The target is ribosome-binding factor A from Thermoleophilia.

Target sequence: MRRVNEAVREVLSTRITEDLKDPRIGFVTVTAVETSPDLRRARVYVSVLGDEAERERTLAGLRSAHGLLQRALAEELHLKRTPTLEFVYDASIDRSLRLQGLISGVRRGREGDER

Starting binder: MSTRERMEDMREIFPMQFARTLRTFLRLSREIREAGREGDPEEAEELLELTFREFMMHVSHNLRIFMRGEREAEEELRREEQ

All structures and binding effects here come from computation, not from experiment.

The first variant gives the binder tyrosine in place of both Glu31 and Thr51, and isoleucine in place of Asn62. Computed binding goes down sharply. Asn62, on the binder's second helix, hydrogen-bonds to target Thr17 and the backbone of Val28. Isoleucine lies against target Thr17 and Phe27 but can form neither bond, a loss that may outweigh the packing both tyrosines add.

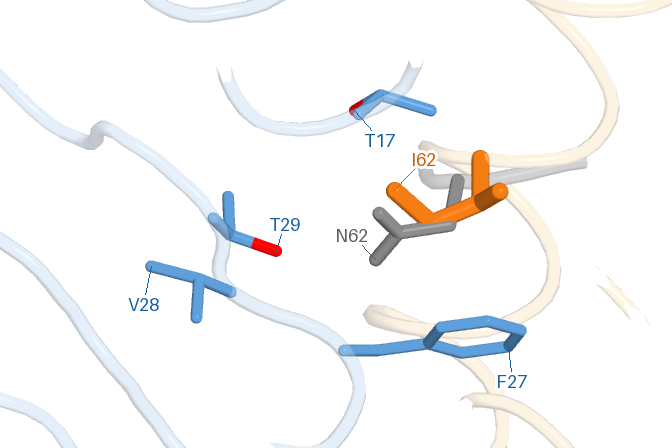
Isoleucine (orange) in place of Asn62 (gray), with target Thr17, Phe27 and Val28 in blue. Throughout, dashed lines are the polar contacts of just the one model drawn; a bond that most other predictions lack is treated as absent in the text.

Isoleucine in place of Gly36 with tryptophan in place of Thr51 is predicted to be strongly deleterious. The original residues only graze the target, near its Leu102 and its Leu49 and Arg95 respectively. The variant cannot be placed reliably, so crowding is only a guess.

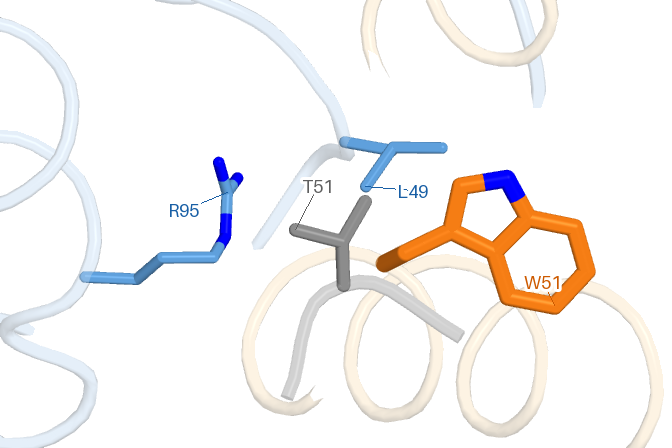
Tryptophan in place of Thr51, overlaid on the earlier pose near target Leu49 and Arg95.

With leucine in place of Phe14, arginine in place of Phe55 and phenylalanine in place of Asn62, computed binding falls steeply. No dependable complex emerges. The original phenylalanines cover target Phe27 and Leu49, so the edits plausibly disturb hydrophobic packing as well as removing Asn62's hydrogen bonds.

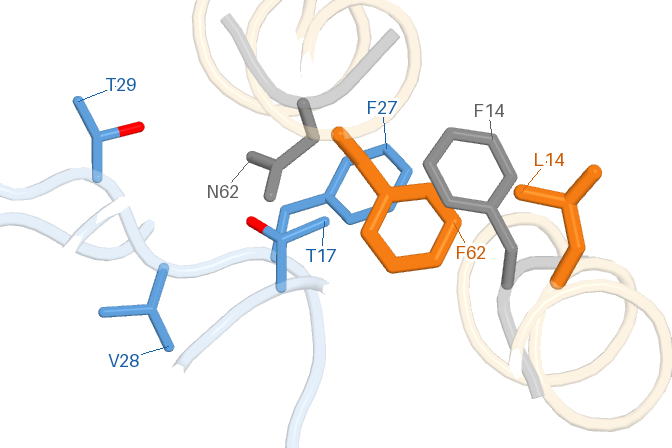
Phenylalanine in place of Asn62 and leucine in place of Phe14, overlaid on the earlier pose near target Thr17 and Phe27.

Valine in place of Met16, lysine in place of Arg20 and glutamate in place of Phe25 are together predicted to be neutral. On the first helix, positions 16 and 20 let go of target Pro23, while the lysine forms a salt bridge with target Glu54 and the glutamate still meets target Leu49. Gains and losses may cancel, and the start remains the running best.

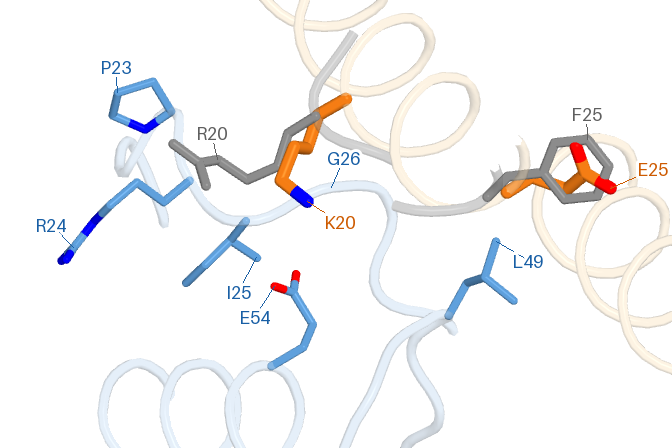
Lysine in place of Arg20 and glutamate in place of Phe25, with target Pro23, Leu49 and Glu54.

Next come asparagine in place of Asp40, arginine in place of Glu43 and isoleucine in place of Asn62, and computed binding drops a long way. The new loop asparagine makes a backbone hydrogen bond with target Val106, but reversing the charge at 43 removes salt bridges to target Arg98 and Arg108. Position 62 again loses its hydrogen bonds, making it a recurring suspect, though it never changes alone.

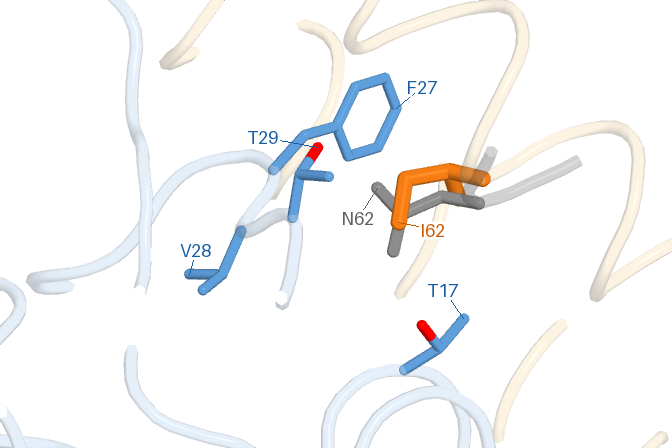
Isoleucine in place of Asn62, beside target Thr17, Phe27 and Val28.

Aspartate in place of Thr21 plus tryptophan in place of the binder's Glu54 is predicted to be highly deleterious. Thr21 bonds to the backbone of target Phe27, and the glutamate pairs with target Arg95. The variant's placement is uncertain, but both edits border target Leu49, where a buried charge or a bulky ring could fit badly.

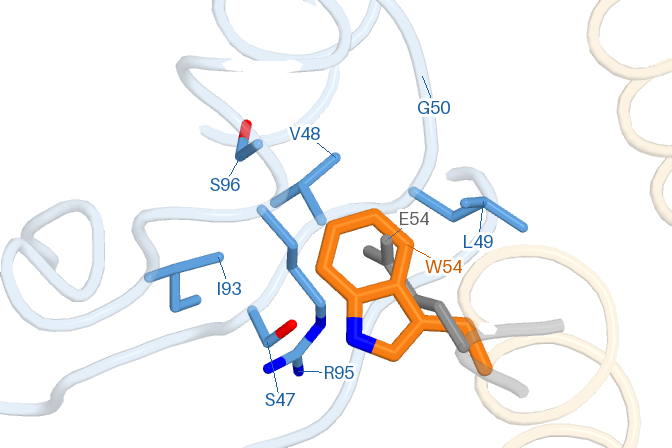
Tryptophan in place of binder Glu54, near target Leu49 and Arg95.

Computed binding goes far down with leucine in place of Phe14, serine in place of Phe18 and phenylalanine in place of Ile65. Both smaller residues still reach target Phe27 but probably cover it less well. Position 65 trades target Thr14 and Thr17 for Glu10, and binder Gln17 loses its bond to the backbone of target Leu20.

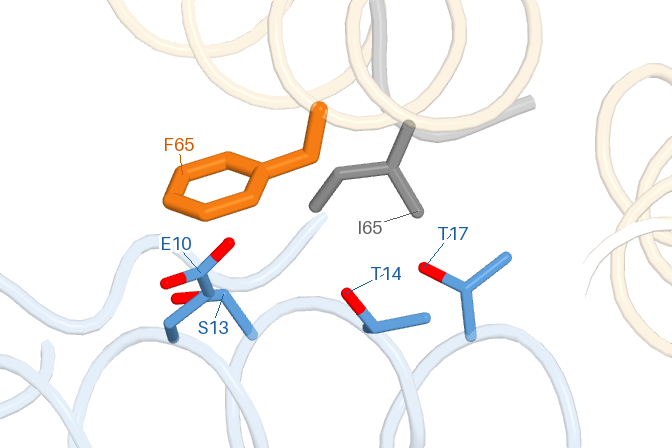
Phenylalanine in place of Ile65, with target Glu10, Ser13, Thr14 and Thr17.

A variant with valine in place of Met16, arginine in place of Thr24 and tryptophan in place of Glu31 is predicted to be deleterious. The arginine gains backbone hydrogen bonds and a salt bridge to target Glu54, but sits near the like-charged target Arg57. Binder Arg27 also loses its pairing with target Asp51, and neither the valine nor the tryptophan holds a contact. These costs apparently exceed the gains.

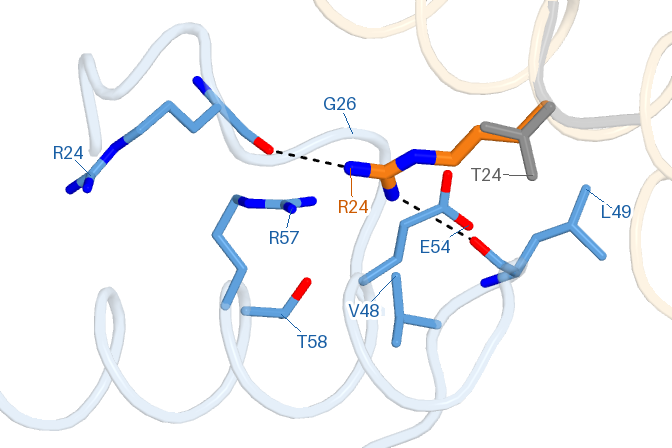
Arginine in place of Thr24, with target Leu49, Glu54 and Arg57.

Tyrosine in place of both Thr24 and Glu43 leaves computed binding about level. Tyr24 spreads across target Leu49, Gly50 and Asp51, and Tyr43 finds target Val106. That packing may simply offset the salt bridges lost at binder positions 27 and 43. Neither edit is kept.

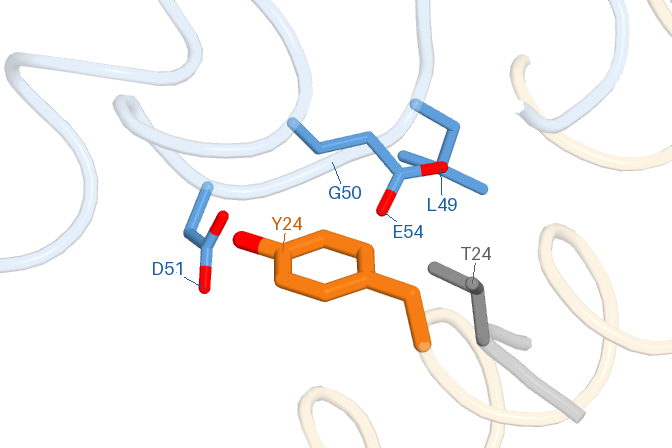
Tyrosine in place of Thr24, with target Leu49, Gly50 and Asp51.

Valine in place of Arg27, tryptophan in place of binder Glu54 and asparagine in place of His61 send computed binding down heavily. The edits remove the salt-bridge partners of target Asp51 and Arg95, along with a ring resting on target Thr29. Without a trustworthy model of this complex, the cause stays open.

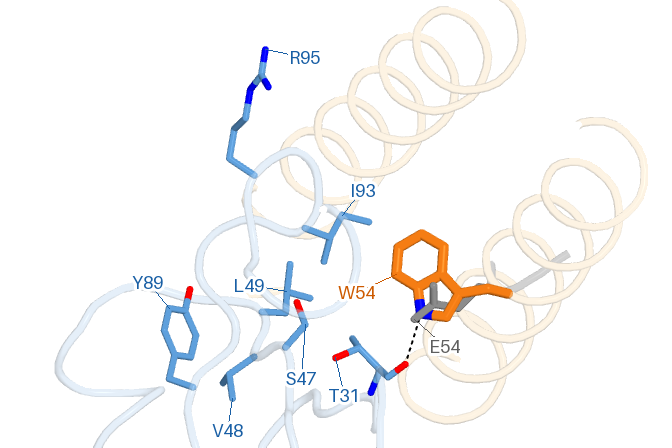
Tryptophan in place of binder Glu54, among target Leu49, Tyr89 and Arg95.

The combination of valine in place of Phe18, glutamine in place of Glu43 and phenylalanine in place of Leu47 is predicted to be severely deleterious. Glutamine gives up the salt bridges at 43, and position 47 shifts from target Arg98 to Leu99. Since Glu43 has already been replaced without net harm, the smaller side chain against target Phe27 or the larger one at 47 seems the likelier cause.

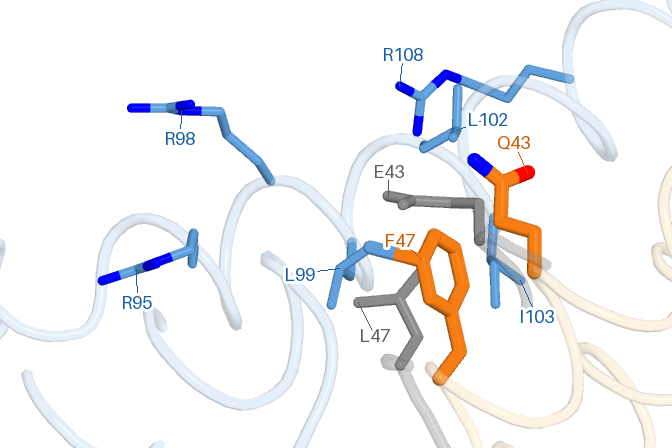
Phenylalanine in place of Leu47 and glutamine in place of Glu43, with target Arg98, Leu99 and Leu102.

With lysine in place of Gln17, serine in place of Thr21 and tryptophan in place of His61, computed binding goes up. Lysine bonds to the backbone of target Ile16 and lies along Leu20, whose backbone the glutamine had bound. Serine keeps the bond to target Phe27 but leaves Leu49, and tryptophan stays on target Thr29. No single edit can be credited, and all three enter the new running best.

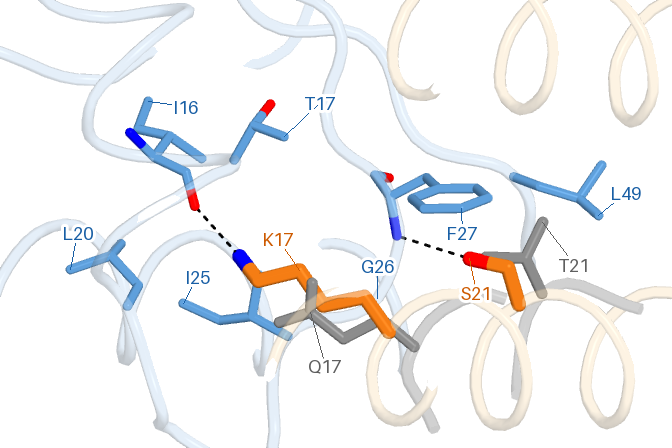
Lysine in place of Gln17 and serine in place of Thr21, with target Ile16, Leu20 and Phe27.

On that background, arginine in place of Met10 and histidine in place of Trp61 are predicted to be beneficial. Arginine rests against target Glu18 as methionine did, and histidine keeps the contact with target Thr29. The contacts explain little, although a positive charge beside a glutamate is plausibly helpful. This variant becomes the running best.

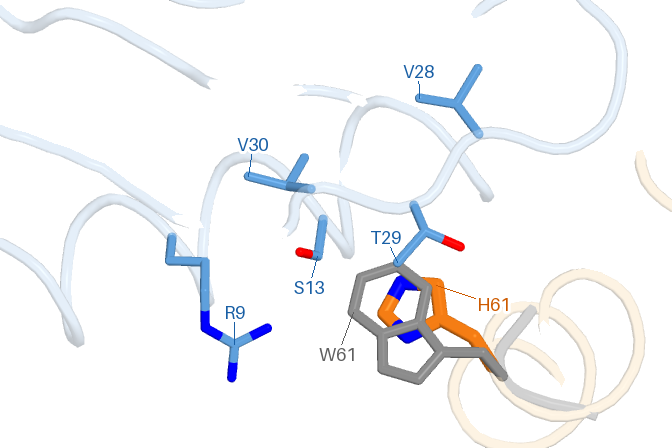
Histidine in place of Trp61, near target Val28, Thr29 and Val30.

Tyrosine in place of both Arg20 and His58 brings a large fall in computed binding. Position 20 loses its bond to the backbone of target Pro23, and its salt bridge with target Glu54 becomes a hydrogen bond. Tyr58 makes new bonds to target Ser47 and Val48 but drops the one to Thr29. Binder Asn62 also loses its bond to target Val28, so the larger ring may be unsettling its neighbour.

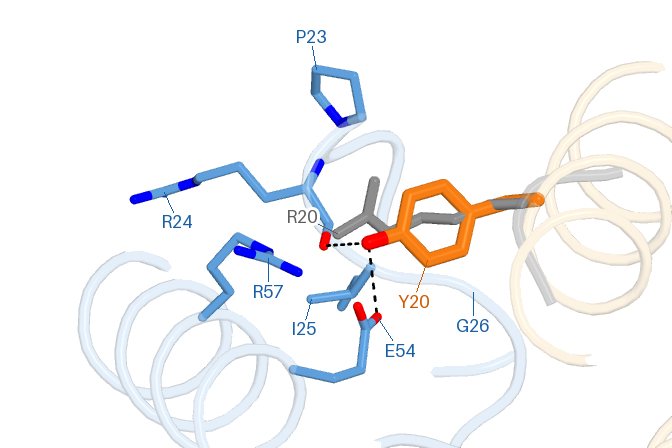
Tyrosine in place of Arg20, with target Pro23, Arg24 and Glu54.

Glutamine in place of Lys17, threonine in place of Ser21 and valine in place of Thr24 take computed binding up. Glutamine bonds to the backbone of target Ile16, threonine regains target Leu49, and valine touches target Leu49 and Glu54. More nonpolar cover for Leu49 is a reasonable explanation, though the edits are not tested separately. All three are carried forward.

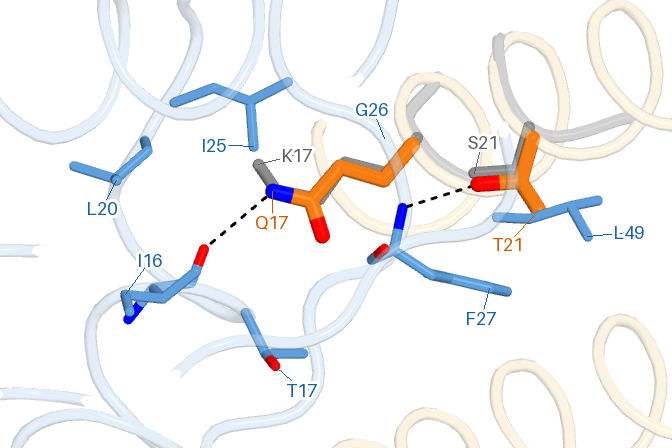
Glutamine in place of Lys17 and threonine in place of Ser21, with target Ile16, Phe27 and Leu49.

Aspartate in place of Glu38, leucine in place of Glu43 and glutamine in place of Leu50 are predicted to be neutral. Positions 38 and 43 lose their salt bridges to target Arg110 and Arg98. In possible compensation, the leucine meets target Leu102 and the glutamine hydrogen-bonds to target Arg98. The running best is unchanged.

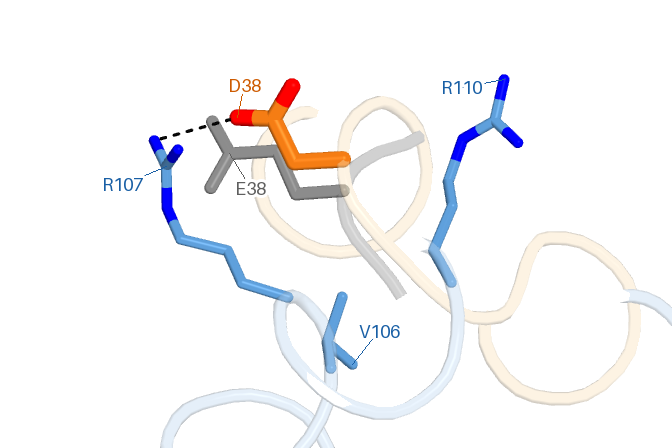
Aspartate in place of Glu38, with target Val106 and Arg110.

The best design overall is: MSTRERMEDRREIFPMQFARTLRVFLRLSREIREAGREGDPEEAEELLELTFREFMMHVSHNLRIFMRGEREAEEELRREEQ

Its computed binding is far above that of the start. The edits at 17, 21 and 61 have all reverted, leaving just arginine in place of Met10 and valine in place of Thr24. In the final model, Arg10 forms a salt bridge with target Glu18.

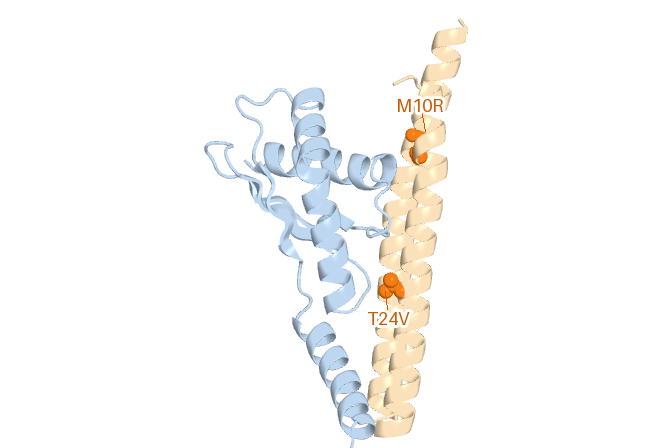
The final complex, with the target pale blue, the binder pale orange and side chains that differ from the start as orange spheres.

Against this target, the predictions favor hydrophobic cover for its Phe27 and Leu49. Binder Phe14, Phe18 and Val59 surround the first, while Val24, Phe25, Leu28 and Phe55 meet the second. Compact polar side chains belong alongside: asparagine at 62 for target Thr17 and Val28, threonine or serine at 21 for the Phe27 backbone, and histidine at 58 for target Thr29. Farther out, the models favor complementary charges, with binder Arg10, Arg20 and Arg27 facing target Glu18, Glu54 and Asp51, and binder Glu54 facing target Arg95.

Binder positions 16, 25, 38, 43 and 50 appear more forgiving. The predictions argue against replacing Asn62 with a hydrophobic residue, shrinking Phe14 or Phe18, or putting large aromatics at binder positions 51 and 54, though each of these warnings rests on variants with several edits.